# Designing a minibinder against CDP-6-deoxy-L-threo-D-glycero-4-hexulose-3-dehydrase reductase

The target is CDP-6-deoxy-L-threo-D-glycero-4-hexulose-3-dehydrase reductase from Pseudomonadota, and the sequence used here may be just one domain of the enzyme.

Target sequence: MRVRLEPSGLGFDAEAGTTLLKSAEAAGIEMPSSCRNGTCRTCICHLVSGSIRHIIEWPGLSAEEKAEGWILPCVAEAQSDLTIDAPQTFSVF

The binder is a helical protein of 89 residues that begins as: SNYLKRYRAIVDRIVELAELIVYGGEHERHIDEIFDLVEQLLPEYAEIAYDRLQGLVDDYRRRPNDPQKRIDILNFAKYPLENMLEDMQ

Predicted structure:
């Protein structure tokens, strides 16, 4: 599945069973992170289009935030091609 | 209703202790108190909360001078625990 990041224009392939954060890192794209277990919200970004699944109960998002498209890439898996508003991302290459 | 008030007080106290960890000292003492409070939640929430907190505390103990690891503990109380309390309603 293909992931597109705005506004950078960077992109990467997400595999099933792999979090968005790990897939980005494998592609040389740095996204903000700290806890990496869905708690601290450092990785928070906005899903513009597509669908994801959070792989834990009670990610650090309210029900309202989830409904508005806020996601935590460190514990999110792609369910489709995605466009994500993630302004604090950059290529490490 | 009494259950909701009790659990609200527990979560509020955990936030206070986590703020002391972020902005003050005696981190291990406050961490021990937070674990005791987490164990007083309903069993289905307490087990999950305990395991997530343990992971954050392990990260803190590996890098105790990294202020982000203390902030991660505070964010545990402010977001996952708050969400658990909301689900009890």
């Amino acid at each position: 599945m293909r992931v597109r990041l705005e506004p950078s224009g960077l992109g990467f392939d997400a595999e099933a069973g792999t979090t968005l954060l790990k897939s980005a890192e494998a592609a040389g794209i740095e996204m903000p992170s700290s806890c990496r277990n869905g708690t601290c919200r450092t990785c928070i970004c906005h899903l513009v289009s597509g669908s994801i699944r959070h792989i834990i109960e009670w990610p650090g998002l309210s029900a309202e935030e989830k409904a508005e498209g806020w996601i935590l890439p460190c514990v999110a898996e792609a369910q489709s091609d995605l466009t994500i508003d993630a302004p604090q991302t950059f290529s490490v290459f | 209703s009494n259950y909701l008030k009790r659990y609200r007080a527990i979560v509020d106290r955990i936030v206070e202790l986590a703020e002391l960890i972020v902005y003050g000292g005696e981190h291990e003492r406050h961490i021990d108190e937070i674990f005791d409070l987490v164990e007083q939640l309903l069993p289905e929430y307490a087990e999950i909360a305990y395991d997530r907190l343990q992971g954050l505390v392990d990260d803190y103990r590996r890098r105790p001078n990294d202020p982000q690891k203390r902030i991660d503990i505070l964010n545990f109380a402010k977001y996952p625990l708050e969400n658990m309390l909301e689900d009890m309603q």

The site consists mostly of two target loop segments, one running from S34 to T42 and the other from I56 to S62, just before a helix. They offer exposed backbone, small polar side chains and the large indole ring of W58. The binder faces them with its third and fourth helices.

Each candidate is built from the current lead, meaning the best design so far, and is compared with it. The starting design is the first lead. All structures and binding effects below come from computation, so however reasonable they look, they remain unmeasured predictions.

## D87→E

In the binder's fourth helix, D87 hydrogen-bonds to the target's W58 and rests against it. Glutamate keeps the charge and adds a methylene group.

Predicted affinity is essentially unchanged. E87 still hydrogen-bonds to W58, but its carboxylate lies near the target's E57, which is also negative. The extra reach seems to offer nothing useful, and the starting design remains the lead.

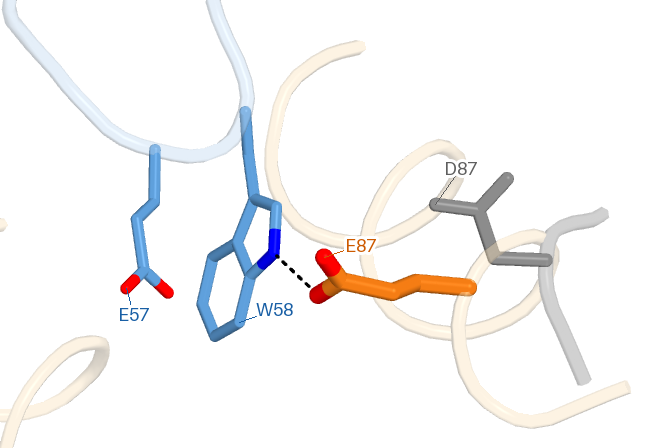
D87→E beside the target's E57 and W58, with the old side chain in gray, the new one in orange and target residues in blue. These views use one predicted model apiece and draw its polar contacts as dashes; the text follows the consensus of the predictions, so the two can differ.

## Y45→L/R52→Q/M84→N

The binder's Y45, in helix 3, and M84, in helix 4, both lie against the target's W58. Binder R52, also in helix 3, hydrogen-bonds to the target's T39 and to the backbone of G38, E57 and W58.

This candidate is predicted to bind more weakly and is set aside. Its position on the target is too uncertain for new contacts to be described. Both the cover around W58 and the arginine's bonds could suffer, but their effects cannot be separated here.

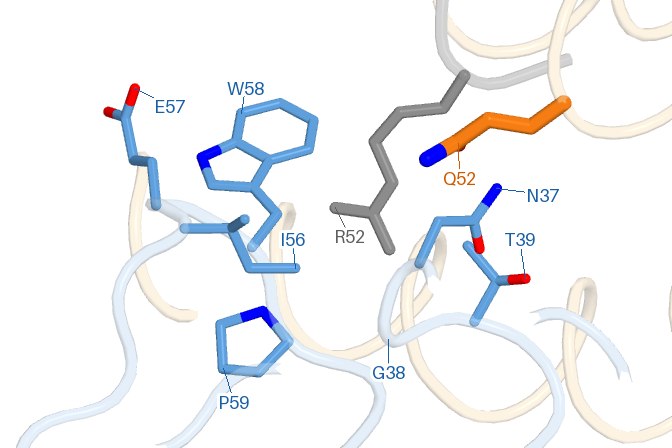
R52→Q with the target's N37 to T39 and I56 to P59.

## D59→E/N83→G/M84→K

Binder D59, in helix 3, has no lasting contact with the target. N83, in helix 4, touches the target's W58 and hydrogen-bonds to the backbone of P59 and L61, while its neighbor M84 leans on W58.

Predicted affinity falls, and the changes are dropped. No reliable bound arrangement emerges. Glycine removes a bonding side chain and tends to destabilize helices, and lysine brings charge to a nonpolar contact, so there is more than one possible cause.

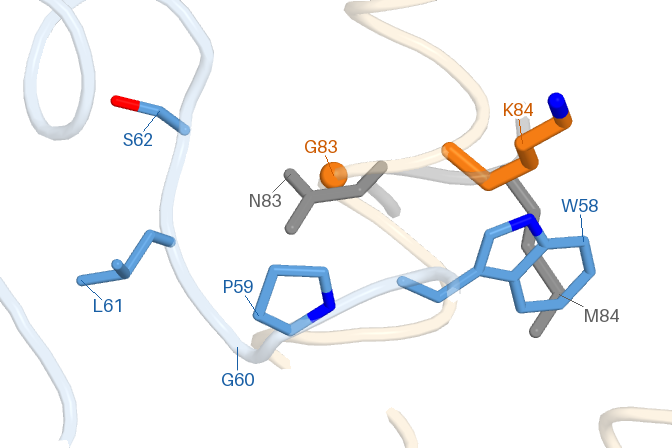
N83→G/M84→K near the target loop from W58 to S62.

## R52→Q

Here the binder's R52 changes alone. Its hydrogen bonds reach both target loops, at G38 and T39 on one side and at E57 and W58 on the other.

Glutamine is predicted to weaken binding, so the lead keeps arginine. The modelled placement is again doubtful. Arginine's long side chain ends in a broad, charged group of hydrogen-bond donors, well suited to backbone carbonyls. A shorter, neutral amide probably cannot bridge the loops in the same way.

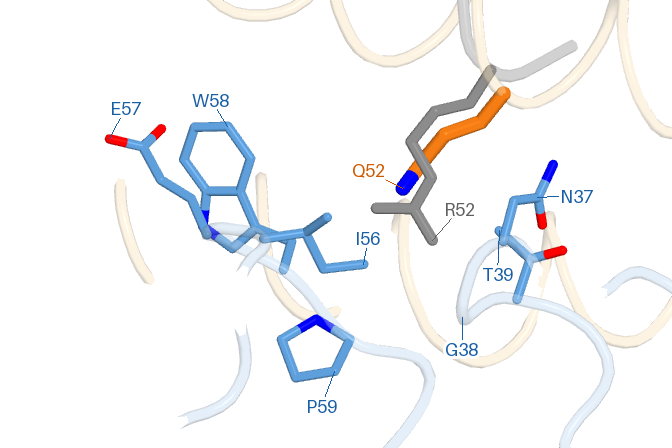
R52→Q with the target's G38, T39, E57, W58 and their neighbors.

## R52→S

The same binder arginine, with its bonds to the target's T39 and loop backbone, now becomes a small hydroxyl-bearing residue.

Serine is predicted to diminish binding and is not kept. The complex is too poorly defined to show what S52 touches. Taken with glutamine, this suggests that polarity alone is insufficient: the position appears to need arginine's reach and donor groups.

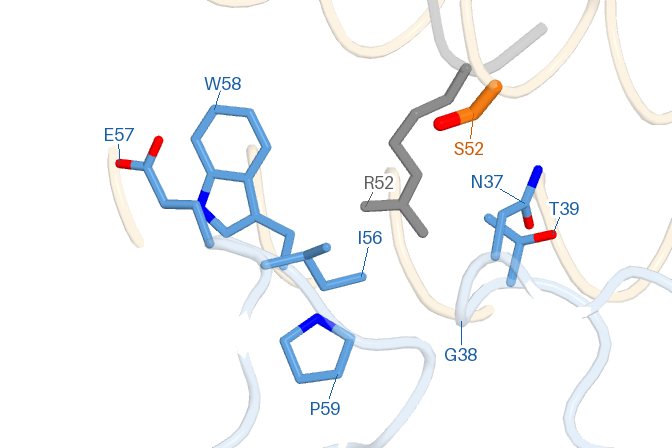
R52→S with the target segments N37 to T39 and I56 to P59.

## L42→R

L42 sits in a binder loop and makes no consistent contact with the target. The change swaps a hydrophobic side chain for a positive one.

The candidate is predicted to bind about as tightly as the lead, which stays in place. R42 also finds no steady partner, so the new charge probably lies too far away to matter.

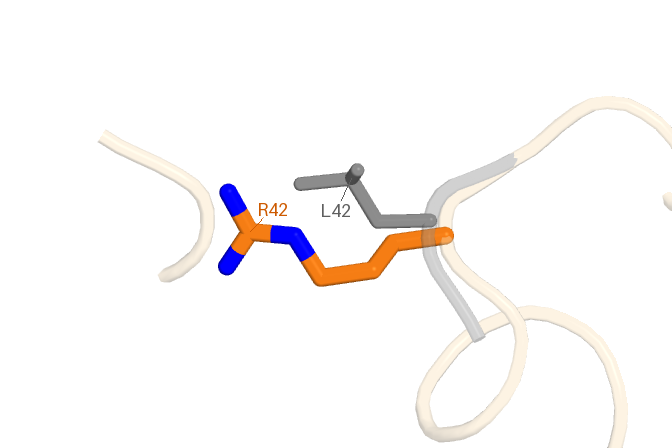
L42→R, with no target residue near enough to be drawn.

## N83→D

Binder N83 lies against the target's W58 and bonds to the backbone of P59 and L61. Aspartate has nearly the same shape but is negative and lacks the amide's donor group.

Predicted affinity holds roughly level, and the lead retains asparagine. D83 still touches W58, but it gives up the backbone bonds and forms a salt bridge with the target's K66. One kind of polar interaction may simply compensate for the other.

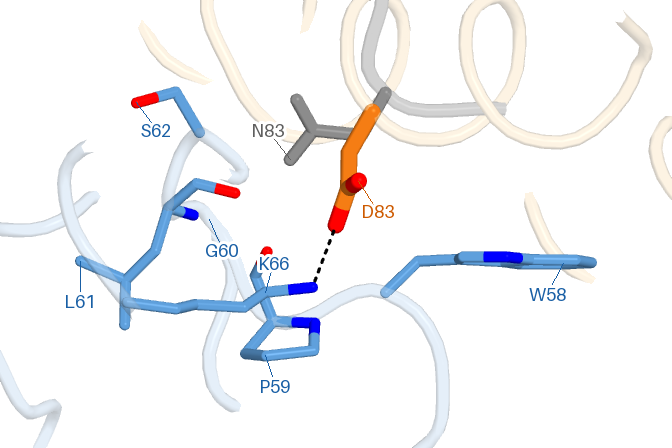
N83→D with the target's W58 to S62 and K66.

## Y45→M/A49→L/N83→S

In the binder's third helix, Y45 rests on the target's W58, while A49, a turn away, has no regular target contact. N83 touches W58 from helix 4 and bonds to the backbone of P59 and L61.

Together these changes are predicted to strengthen binding, and the candidate becomes the current lead. M45, L49 and S83 all contact W58, and S83 keeps a hydrogen bond to the P59 backbone. Elsewhere, binder E86 now meets the target's S62 and bonds to the backbone of A63, while binder F76 leaves T39. A fuller nonpolar pocket around the indole is a plausible explanation, though no single change can be credited.

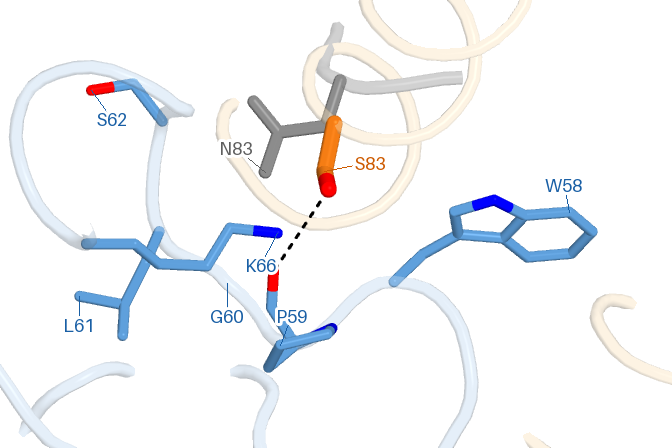
N83→S beside the target's W58 to S62 and K66.

## D72→W/E86→I

These helix 4 residues hold opposite ends of the site. Binder D72 hydrogen-bonds to the target's S34, and binder E86 touches S62 and bonds to the A63 backbone.

Predicted affinity falls sharply, so neither change is carried forward. The binder cannot be placed with confidence. Replacing carboxylates with hydrophobic groups probably costs polar anchors at both ends, although the share of each is unknown.

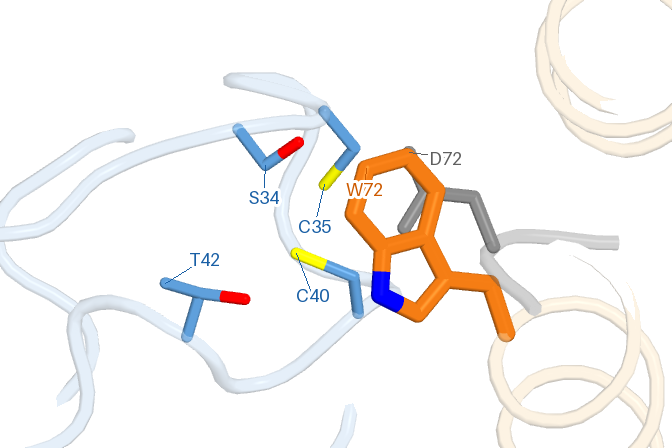
D72→W near the target's S34, C35, C40 and T42.

## M84→F

Binder M84 forms part of the surface against the target's W58. Phenylalanine replaces its flexible chain with a rigid aromatic ring.

The candidate is predicted to bind more weakly, and methionine stays. F84 still contacts W58, but the neighboring S83 loses its bond to the target's P59 backbone. The ring may fit less easily and shift the loop relative to the helix.

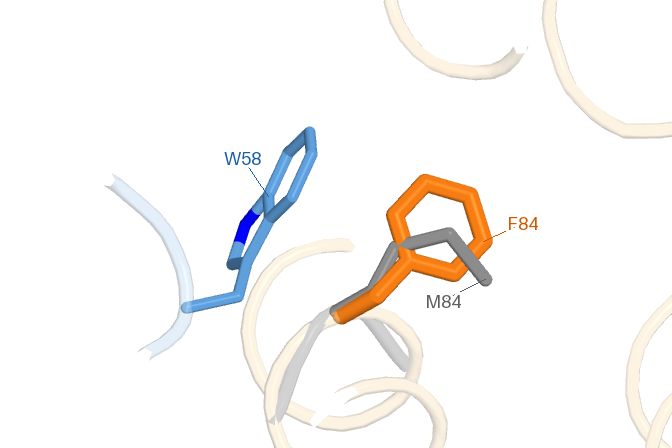
M84→F against the target's W58.

## S83→L

Binder S83 touches the target's W58 and hydrogen-bonds to the P59 backbone. Leucine is larger and has no polar side-chain group.

This change is predicted to diminish binding and is discarded. L83 spreads across the target's W58, P59, L61, S62 and A63, without the hydrogen bond. Binder Y79 gains contact with L61, and P80 moves from T39 to W58, while binder I48 leaves W58 and Q68 leaves S34. The bulk seems to shift the interface, showing that a residue can touch more of the target yet fit less well.

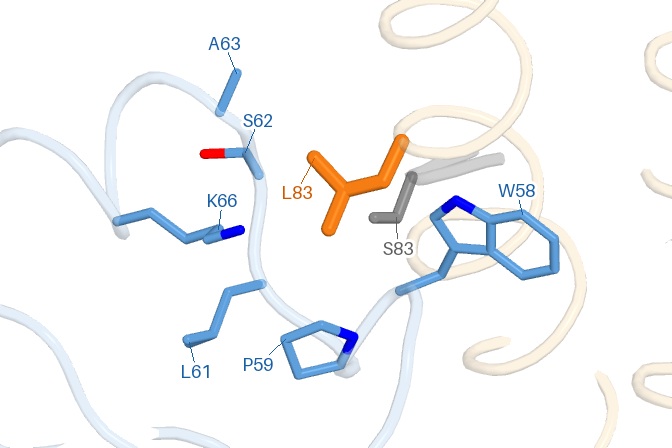
S83→L among the target's W58, P59, L61, S62, A63 and K66.

## N75→F/D87→S

Binder N75, in helix 4, rests on the target's C40 and bonds to its backbone. Binder D87 hydrogen-bonds to W58.

Predicted affinity rises, making this candidate the current lead. F75 gives up the backbone bond and lies against the target's C40 and R41, while S87 preserves the bond to W58. Binder Q68 loses touch with S34. Nonpolar contact at C40 could help, as could removing a negative charge near the target's E57, but the pair does not tell us which matters.

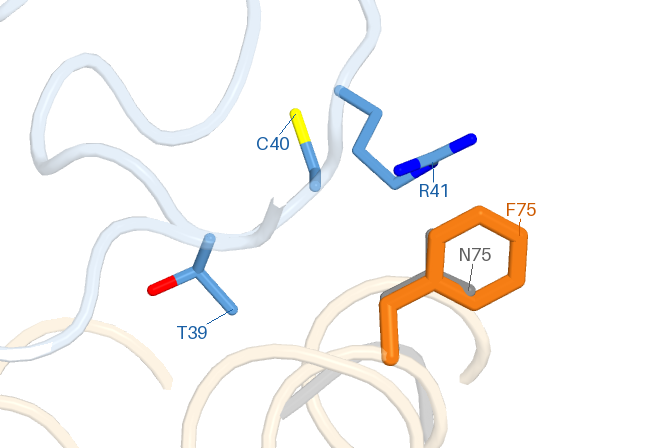
N75→F beside the target's T39, C40 and R41.

## V15→A

V15 belongs to the binder's first helix, away from the interface, and has no steady target partner.

Alanine is predicted to boost binding and joins the lead. A15 makes no steady target contact either, so the contacts do not explain the gain. Alanine favors helices more than valine does, which might help indirectly.

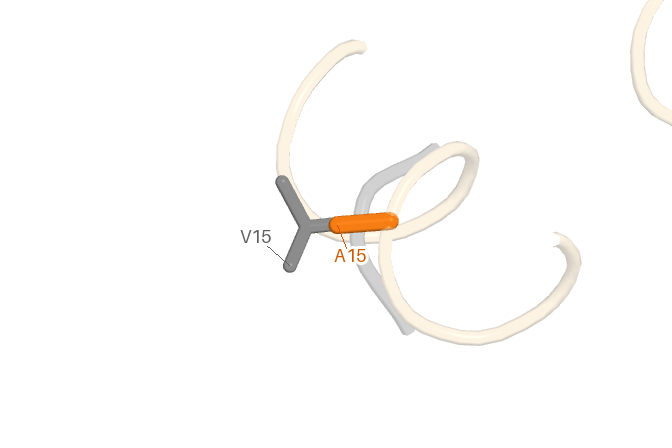
V15→A, with no target residue close enough to appear.

## F75→L

In the current lead, binder F75 rests on the target's C40. Leucine keeps the position hydrophobic with a smaller side chain.

The candidate is predicted to bind more tightly and takes over as lead. L75 maintains the C40 contact, and farther along the helix, binder E86 picks up contact with the target's S62. An aromatic ring thus appears unnecessary, and leucine may let the helix settle better along the site.

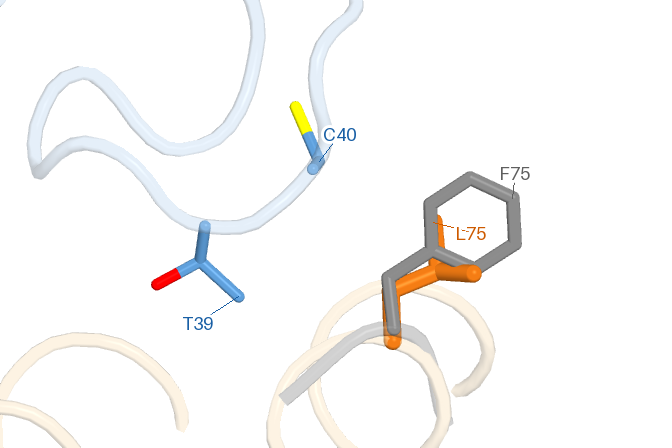
F75→L next to the target's T39 and C40.

## P80→V

Binder P80, within helix 4, sits against the target's T39 and G60, where the two loops approach each other.

Valine is predicted to weaken binding greatly, and proline is retained. V80 touches T39 but not G60. Binder R52 also loses its contact with N37 and its bond to T39, and binder K69 loses a bond to S34. Proline often bends a helix, so its compact ring and backbone geometry may together align residues well beyond its own position.

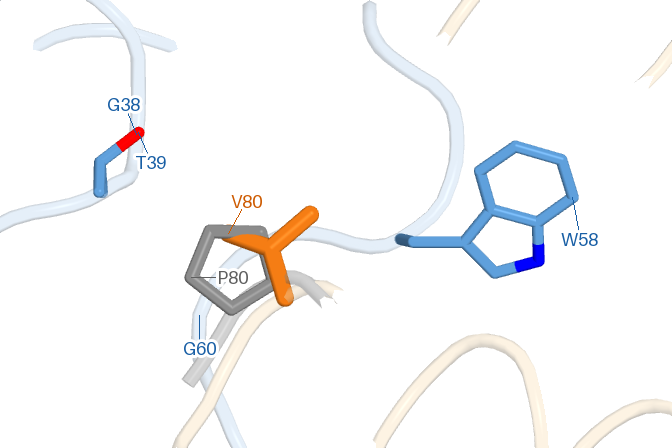
P80→V with the target's G38, T39, W58 and G60.

## E86→K

Binder E86 lies against the target's S62 and A63 and hydrogen-bonds to the A63 backbone. Lysine reverses its charge.

Predicted affinity falls steeply, so the lead keeps glutamate. K86 has no stable target contact, and binder S83 loses its bond to the P59 backbone. A63 lies at the start of a target helix, where free backbone NH groups favor a negative acceptor. Glutamate probably caps this helix, a role that neither lysine nor the isoleucine tried earlier can fill.

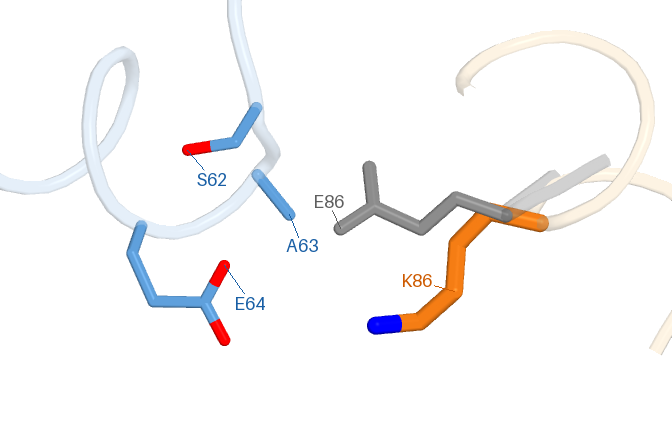
E86→K near the target's S62, A63 and E64.

## L56→Y

Binder L56, one turn from R52 in helix 3, rests on the target's T39. Tyrosine adds a ring and a hydroxyl group.

The candidate is predicted to bind far more weakly and is not adopted. Y56 keeps the T39 contact and forms a hydrogen bond to the target's N37. However, binder R52 loses contact with N37, and binder K69 and D72 lose their bonds to S34. The larger side chain probably pushes this loop out of position, costing more than the new bond supplies.

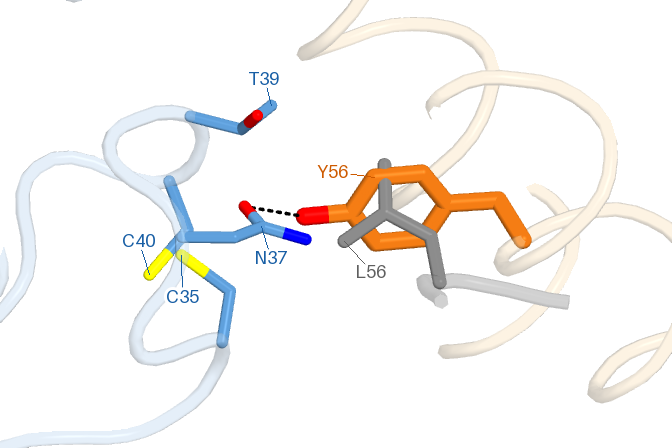
L56→Y with the target's C35, N37, T39 and C40.

## The resulting design

The best design overall is the lead that emerges from F75→L. Relative to the start it carries V15→A/Y45→M/A49→L/N75→L/N83→S/D87→S. It is predicted to bind far more tightly than the starting design, and its interface is modelled with confidence.

Its sequence is: SNYLKRYRAIVDRIAELAELIVYGGEHERHIDEIFDLVEQLLPEMAEILYDRLQGLVDDYRRRPNDPQKRIDILLFAKYPLESMLESMQ

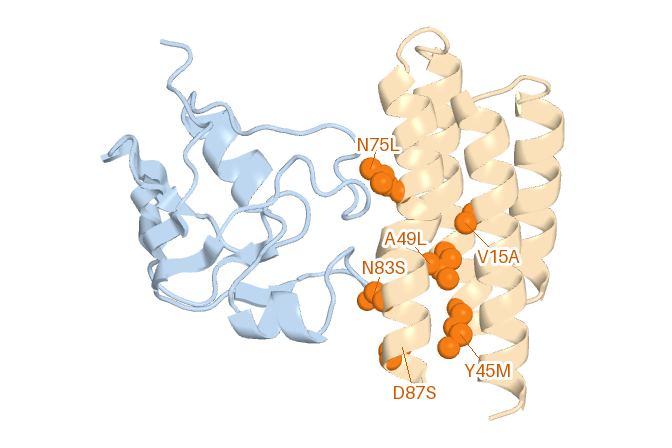
The whole final complex, with the target in pale blue, the binder in pale orange and side chains that differ from the start as orange spheres.

## What this target wants from a binder

The predictions favor an aliphatic pocket around the target's W58, formed by binder M45, I48, L49 and M84 and edged by the small polar S83 and S87. These serines bond to the P59 backbone and to W58, respectively. M45, L49 and both serines arrive in combined changes, so their individual value is uncertain.

At the center, the predictions favor arginine at binder position 52 to link the two target loops, and proline at 80 against T39 and G60. Binder Y79, which is never varied, covers R41 and G60. Leucine suits both position 56, on T39, and position 75, on C40. At the ends of the site, binder K69 and D72 bond to the target's S34, and glutamate at 86 engages the A63 backbone.

The predictions argue against shortening R52, replacing P80 with valine, reversing the charge at 86, or making 72 and 86 hydrophobic together. They also disfavor bulkier side chains at 56, 83 and 84, where the new residue still touches the target but hydrogen bonds nearby are lost.